The binder covered an exposed strand of its target, the helix lying alongside that strand and parts of the nearby loops. The target was an ABC-type transport auxiliary lipoprotein component domain-containing protein from Rhodospirillales.

Target sequence: MTRRLFLQLSAASAASAMLGGCTSFITQAVDNPPALYRLTPKSTFGDGIYPVTWQLVVDQPYAEAAINSQRIALMYTPIQVDYYANANWTDRAPDMIQGLIVESFENSNMISSVGRQSAGLRSDFVLLPEVREFQAEYFESEPPIAHVRVNVKLIKMPDRAIVDNASFEAEIQAAANNMDAIVNAFDEALGKVLKGLVRWTLVTGNLYV

Starting binder, a 69-residue minibinder: MFIIDLNFPNGSKLRLTLEPHGSRLSMDDRYVGKSSDDDDDEDEEAEDKAFEMMLQILAMLKEEMQQQQ

In silico complex, binder last:
């Protein structure tokens, strides 16, 4: 009797430990879901741009695998990419950026015919973006620097000739070493890039019509 | 080759490159700054004006090249 009681208590304790472990795992997953962040389109562009009548398609941005993700990339050294554990973009970074580019053109009020590629759409130009930098950098110190670089080619249709290209880059040091401040630095950096990109495209496209 | 380079005290840069034989034109814009710095507003306005001027130069150079055709 006494030995059976001790074995039953030992088995109950082991089962409780296993259930406790599973409960901890489930509780941790529920208590710490990744925060979802998105960036904002540019709405102000300054002087020197004018309404256009030509149609623009913003093509799918090209990006390497490290950027082509919902994860928010970071670098402690120039040769190593890592990711924040508890924060994601709301979409894959290139897809988010493509939508922001289109919306930034729309917000300029200078072009009524801008959009993504879809079946049967005709365009006068295709803008081909390449996302070259899109990470937080801890190279010098904290807080990190949000580094955004987008290279673009302007392609004249129907010939598909590359008529011009540009690079837009911004490096904004975050105000603090927390995720909200880091994402705000990304948004400021992307805003600088979007402003230049939209202004350049509107002026440059008019030179080839 | 024709190059206009503007370098700003905060490390920001603006470059326009025109290759005479290939007629290739490229623009490179690099902004460097800190989040939510009030003094950056004056530097940003100057950089914005320089960008506007660079676009005007781009348009004039392209127009001249087209007239020579």
């Amino acid at each position: 009797m006494t030995r059976r009681l001790f074995l039953q208590l030992s088995a109950a304790s082991a089962a409780s430990a296993m259930l406790g472990g599973c409960t901890s795992f489930i509780t941790q997953a529920v208590d710490n879901p990744p925060a979802l962040y998105r960036l904002t389109p540019k709405s102000t562009f300054g002087d020197g741009i004018y309404p256009v009548t030509w149609q623009l398609v913003v093509d799918q941005p090209y990006a390497e695998a490290a950027i082509n993700s919902q994860r928010i990339a970071l670098m402690y050294t120039p040769i190593q990419v890592d990711y924040y554990a508890n924060a994601n973009w709301t979409d894959r970074a290139p897809d988010m950026i493509q939508g922001l580019i289109v919306e930034s053109f729309e917000n300029s009020n200078m072009i009524s015919s801008v959009g993504r590629q879809s079946a049967g759409l005709r365009s006068d130009f295709v803008l081909l973006p390449e996302v070259r930098e899109f990470q937080a950098e801890y190279f010098e110190s904290e807080p990190p620097i949000a580094h955004v670089r987008v290279n673009v080619k302007l392609i004249k249709m129907p010939d598909r000739a590359i008529v011009d290209n540009a690079s837009f880059e911004a490096e904004i040091q975050a105000a603090a070493n927390n995720m909200d401040a880091i994402v705000n630095a990304f948004d400021e950096a992307l805003g600088k890039v979007l402003k230049g990109l939209v202004r350049w495209t509107l002026v440059t496209g008019n030179l080839y019509v | 080759m024709f190059i206009i380079d503007l370098n700003f005290p905060n490390g920001s840069k603006l470059r326009l490159t025109l290759e005479p034989h290939g007629s290739r034109l490229s623009m490179d814009d690099r902004y460097v700054g800190k989040s939510s710095d009030d003094d950056d507003d004056e530097d940003e306005e100057a950089e914005d004006k320089a960008f506007e001027m660079m676009l005007q130069i781009l348009a004039m150079l392209k127009e001249e090249m087209q007239q020579q055709q």

All structures and binding effects described here were computed, and none was measured. At the start, the binder's third strand paired with the target's strand from Asn165 to Gln173, while its helix lay against the target's helix from Lys192 to Tyr208.

## Candidate 1

S26N and S35D changed two binder serines. Ser26 only grazed the target's Asn165, whereas Ser35, just beyond the pairing strand, hydrogen-bonded to the target's Glu188 and Gln173 backbone. Predicted binding was far weaker than for the starting design, and no reliable pose emerged. An aspartate facing Glu188 may have replaced a hydrogen bond with repulsion.

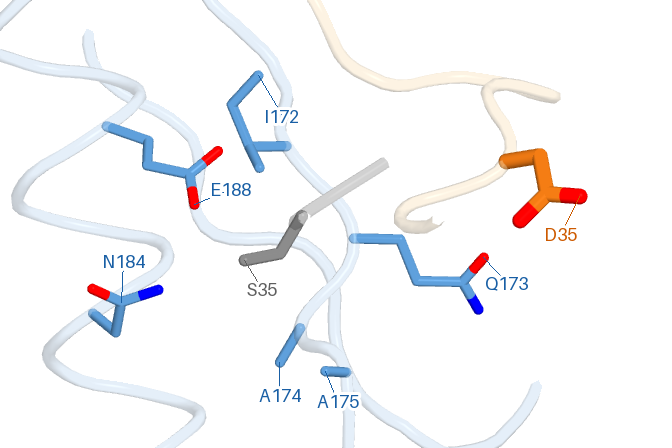
S35D overlaid on the earlier pose near the target's Gln173 and Glu188, with the old side chain gray, the new one orange and target residues blue. Dashes in these pictures mark polar contacts in a single prediction; only those that persist from model to model count as bonds in the text.

## Candidate 2

E52Q and K62D altered charges on the binder's helix. Glu52 had sat near the target's like-charged Asp47, and Lys62 had formed a salt bridge with target Asp164 and a hydrogen bond with Tyr208. Predicted affinity fell sharply. The pose shifted, Gln52 made little contact, and Asp62 faced Asp164. That repulsion probably outweighed any relief from neutralizing position 52.

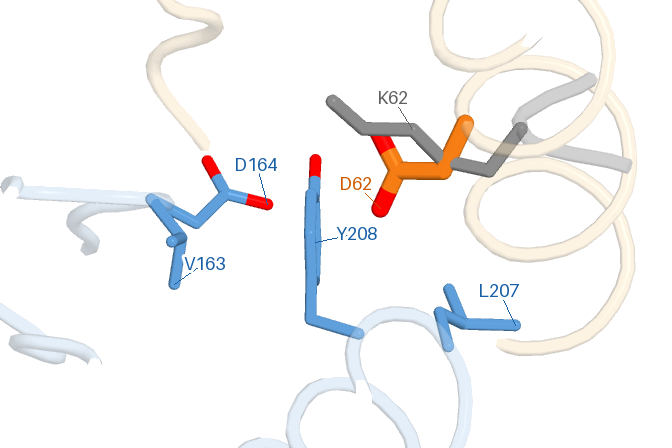
K62D with the target's Asp164, Leu207 and Tyr208.

## Candidate 3

Y31F removed a hydroxyl from a binder ring that rested on the target's Ala170, Ile172 and Lys192, and E44R reversed a charge paired with that lysine. The pair gave much weaker predicted binding. The binder moved, and neither new residue kept a steady contact. Repulsion between Arg44 and Lys192 was a plausible cause, though neither change was tested alone.

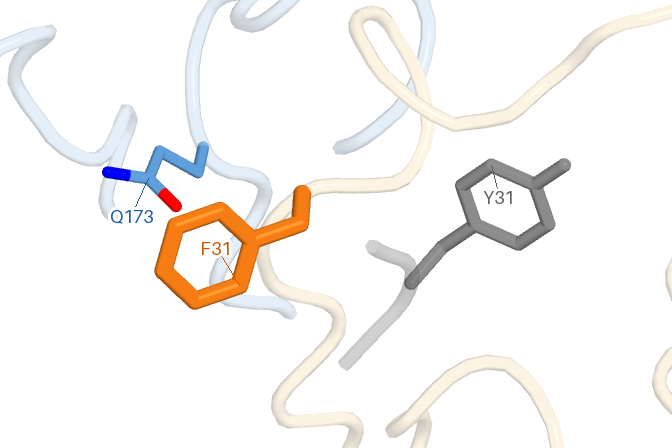
Y31F near the target's Gln173, with the old binder overlaid on the new pose.

## Candidate 4

E52N shortened and neutralized the binder glutamate beside the target's Asp47 and Gly48. L58I reshaped a leucine that brushed target Trp200, Thr204 and Leu207. Predicted affinity was far lower, with no dependable pose. Asparagine and isoleucine both favor helices less than the residues they replaced, which may have unsettled the binder.

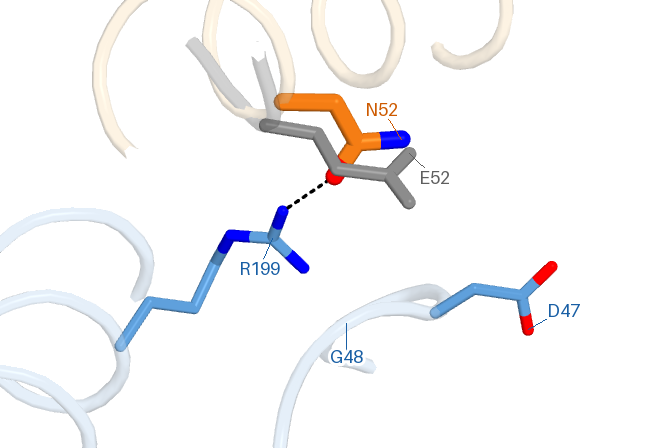
E52N with the target's Asp47, Gly48 and Arg199.

## Candidate 5

L25V and S26Q lay early in the binder's pairing strand, where the old residues had only faint contact around the target's Asn165. Modelled binding weakened greatly, and the binder could not be placed with confidence. Such marginal contacts did not explain the loss.

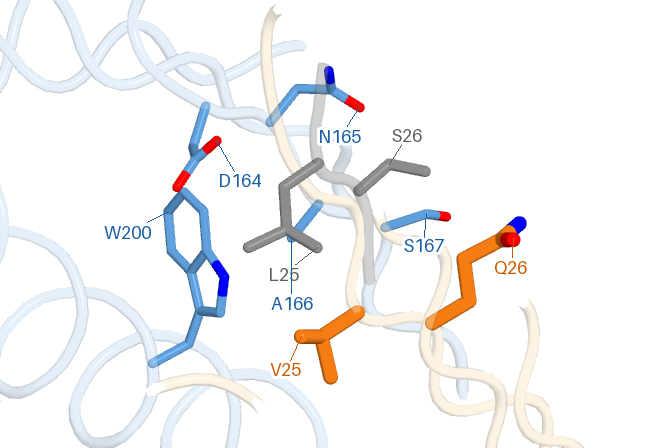
L25V and S26Q overlaid on the earlier pose near the target's Asp164, Asn165 and Ser167.

## Candidate 6

L25V, at the binder leucine that skimmed the target's Asp164 and Asn165, was paired with D48S. Binder Asp48 had formed salt bridges with target Lys195 and Arg199. The result was far lower predicted affinity and no trustworthy pose. Serine could not supply the lost charge, but Val25, shared with candidate 5, was also a suspect.

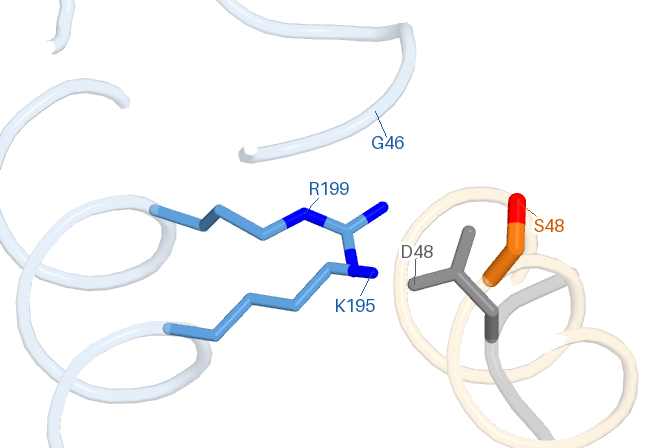
D48S overlaid on the earlier pose near the target's Lys195 and Arg199.

## Candidate 7

D5N, in the binder's first strand, and Q56E, in its helix, replaced residues with no consistent target contact. Predicted binding was much weaker, and the pose was uncertain. The contacts offered no explanation, so the starting design may simply have been easy to disrupt.

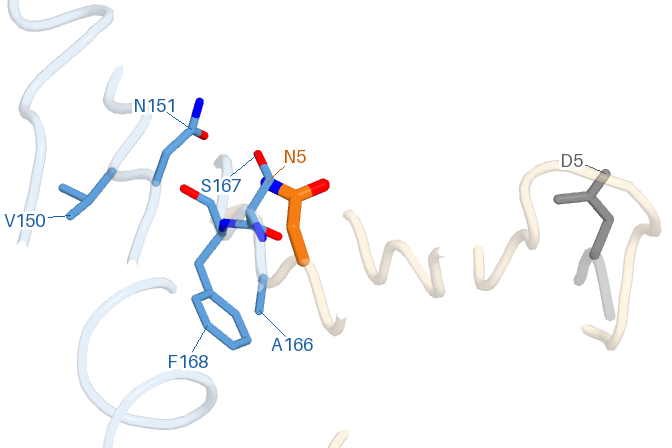
D5N overlaid on the earlier pose near the target's Asn151, Ser167 and Phe168.

## Candidate 8

S35M replaced the binder serine bonded to the target's Gln173 and Glu188, and L55A trimmed a leucine nestled against target Arg199, Trp200 and Val203. Predicted affinity was lower. In a different pose, Met35 lost steady contact and Ala55 reached only Val203. Losing both a polar anchor and hydrophobic bulk probably contributed.

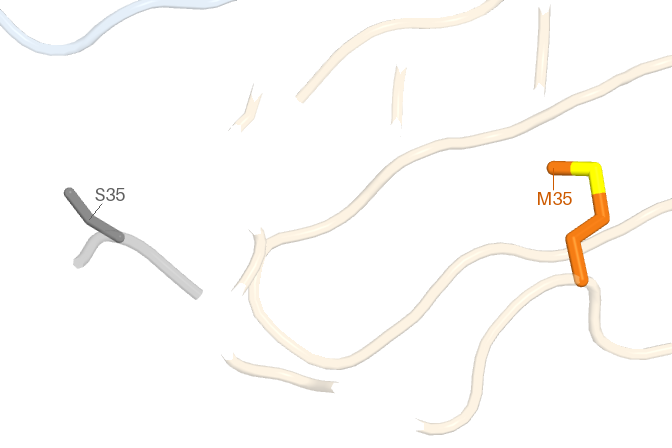
S35M, with the old binder overlaid on the new pose.

## Candidate 9

F51M and L58Q both lay on the binder's helix. Phe51 had pressed against the target's Phe168, Gly196 and Arg199, while Leu58 had hardly engaged target Trp200, Thr204 and Leu207. Predicted binding was stronger, and this candidate became the running best. Met51 kept Gly196 and Arg199 but lost Phe168, and Gln58 hydrogen-bonded to Trp200 and Thr204. A polar amide likely suited their ring nitrogen and hydroxyl, although the flexible methionine may also have helped.

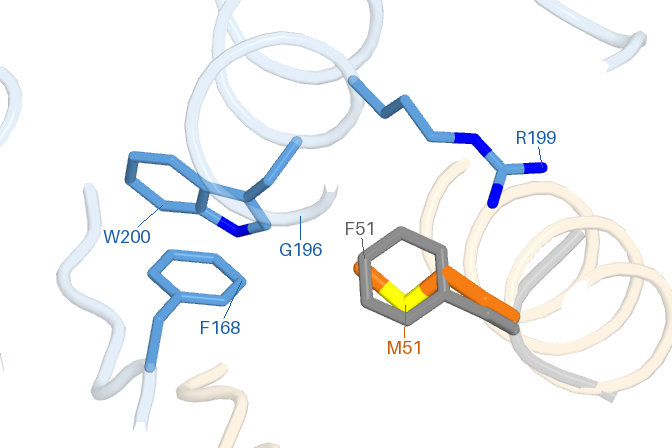
F51M with the target's Phe168, Gly196, Arg199 and Trp200.

## Candidate 10

Y31F and S35D were made together on the new running best. Binder Tyr31 had lain on the target's Ala170, Ile172 and Lys192, and Ser35 had hydrogen-bonded to target Gln173, Asn184 and Glu188. Predicted affinity dropped steeply. Both positions lost steady contact, and the strand slid to new partners, with binder Met27 now pairing with target Glu169. As in candidate 1, an acid near Glu188 was a likely culprit.

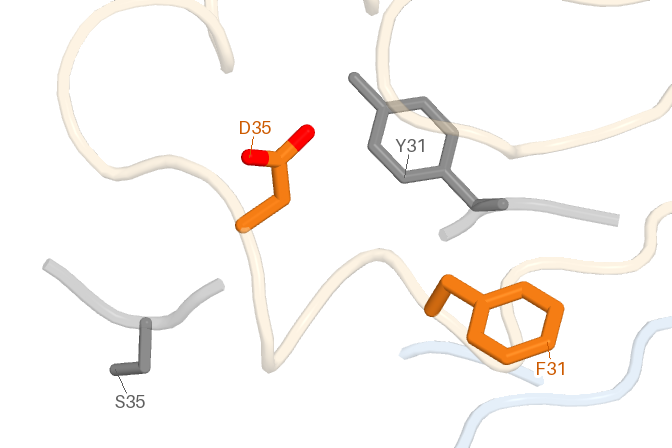
Y31F and S35D, with the old binder overlaid on the new pose.

## Candidate 11

M27L and D29S changed the middle of the binder's pairing strand. Met27 had touched the target's Trp200 and Asp29 its Phe168, while their backbones bonded to target Asn165, Ser167 and Glu169. Predicted binding was far stronger, making this the running best.

The backbone bonds persisted, Ser29 still touched Phe168, and Leu27 reached both aromatic rings. Binder Ser26 gained a hydrogen bond to Asn165, and Arg30 a salt bridge to Glu169. Removing a charge beside the nonpolar Phe168 may have let the strand settle, perhaps aided by leucine's packing.

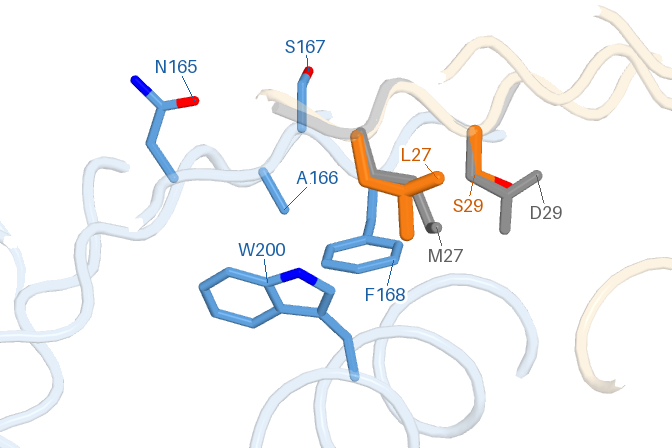
M27L and D29S with the target's Asn165, Ser167, Phe168 and Trp200.

## Candidate 12

K62T and Q66I lay near the end of the binder's helix. Lys62 had bonded to the target's Asp164 and Tyr208, and Gln66 had grazed target Leu207 and Tyr208. Predicted affinity was essentially unchanged, so the running best stayed. Thr62 rested on Leu207 and Tyr208, and Ile66 on Tyr208. Either the salt bridge was dispensable here or the added packing made up for it.

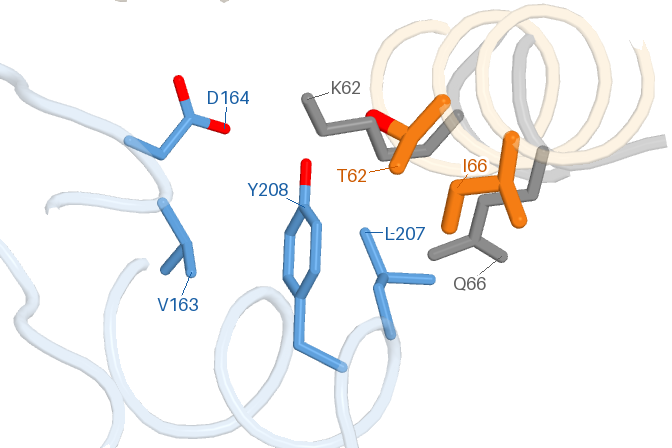
K62T and Q66I with the target's Asp164, Leu207 and Tyr208.

## Candidate 13

L27T replaced the binder leucine lying on the target's Phe168 and Trp200. G33L added a side chain where glycine had paired with the backbone of target Glu171 and Gln173. Much weaker binding was predicted. The strand slipped: Thr27 bonded to target Asp164, and Leu33 took the site on Ala170 and Lys192 that binder Tyr31 had held. Lost hydrophobic packing at 27 and new bulk at 33 could both have encouraged this.

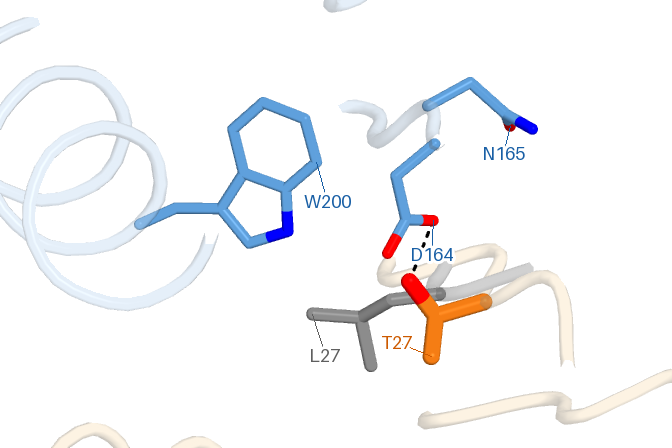
L27T near the target's Asp164, Asn165 and Trp200, with the old binder overlaid on the new pose.

## Candidate 14

L27M restored methionine where binder Leu27 had touched the target's Phe168 and Trp200. K34V replaced a lysine with little hold on target Ile172, Gln173 and Glu188. Predicted binding stayed about level, and neither change was kept. Met27 retained Trp200 but lost Phe168, and Val34 remained peripheral. This suggested that D29S supplied much of candidate 11's gain, though K34V clouded the comparison.

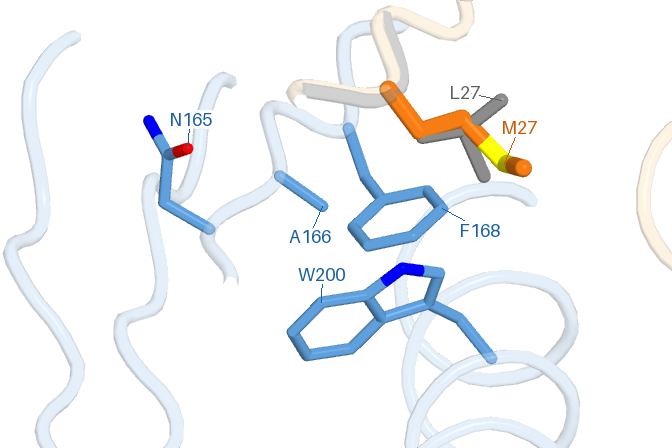
L27M with the target's Asn165, Phe168 and Trp200.

## Candidate 15

D28I and V32Y enlarged two side chains on the binder's strand. Asp28 had skimmed the target's Ser167, and Val32 had leaned on target Glu171. Predicted affinity hardly moved, leaving the running best in place. The new residues made the same contacts, probably because they pointed away from the packed face of the strand.

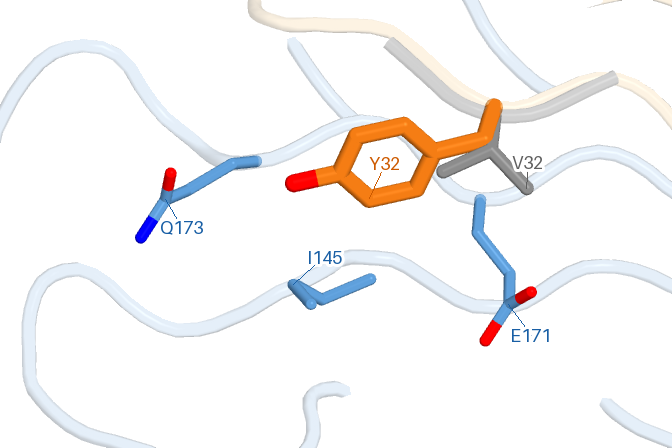
V32Y with the target's Ile145, Glu171 and Gln173.

## Candidate 16

S26N and Y31F were combined on the running best. Binder Ser26 had hydrogen-bonded to the target's Asn165, and Tyr31 had covered target Ala170, Ile172 and Lys192. Predicted binding was comparable, and the changes were not carried forward. Asn26 and Phe31 preserved those contacts, so the tyrosine hydroxyl seemed unnecessary. This cast suspicion on S35D and E44R in candidates 1, 3 and 10, although the improved binder may just have been more tolerant.

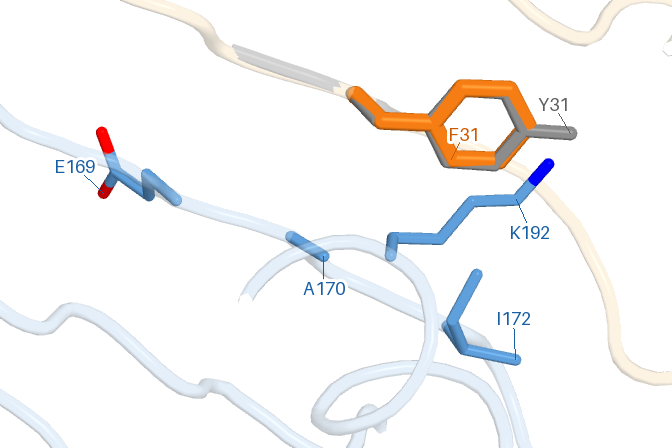
Y31F with the target's Glu169, Ala170, Ile172 and Lys192.

## What the predictions favored

The best design overall was candidate 11, which carried M27L, D29S, F51M and L58Q. It had a confidently modelled interface and far higher predicted affinity than the starting design.

Final binder: MFIIDLNFPNGSKLRLTLEPHGSRLSLDSRYVGKSSDDDDDEDEEAEDKAMEMMLQIQAMLKEEMQQQQ

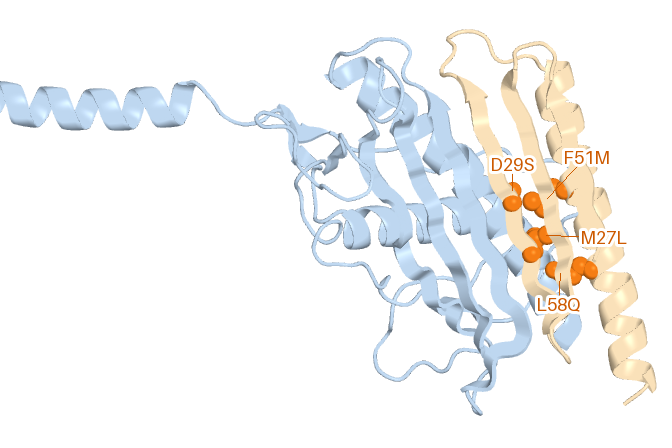
The final complex, with the target pale blue, the binder pale orange and side chains that differ from the start shown as orange spheres.

The predictions favored a binder strand that kept its backbone pairing with the target from Asn165 to Gln173. That strand did best with leucine or methionine at 27 against target Trp200, a small neutral serine at 29 beside Phe168, and an aromatic ring at 31 over Ala170 and Ile172. Glycine at 33 and a hydrogen-bonding serine at 35 completed it, while binder positions 28, 32 and 34 accepted other side chains.

On the binder's helix, the favored pattern was acids at 44, 47 and 48 facing the target's Lys192, Lys195 and Arg199, hydrophobic methionine and leucine at 51 and 55, and glutamine at 58 bonding to target Trp200 and Thr204.

Because changes came in pairs, the warnings remained inferences. The predictions argued against like charges facing the target, namely acids at binder positions 35 and 62 or arginine at 44. They also disfavored shrinking Leu55, putting valine at 25, and combining a polar residue at 27 with bulk at 33.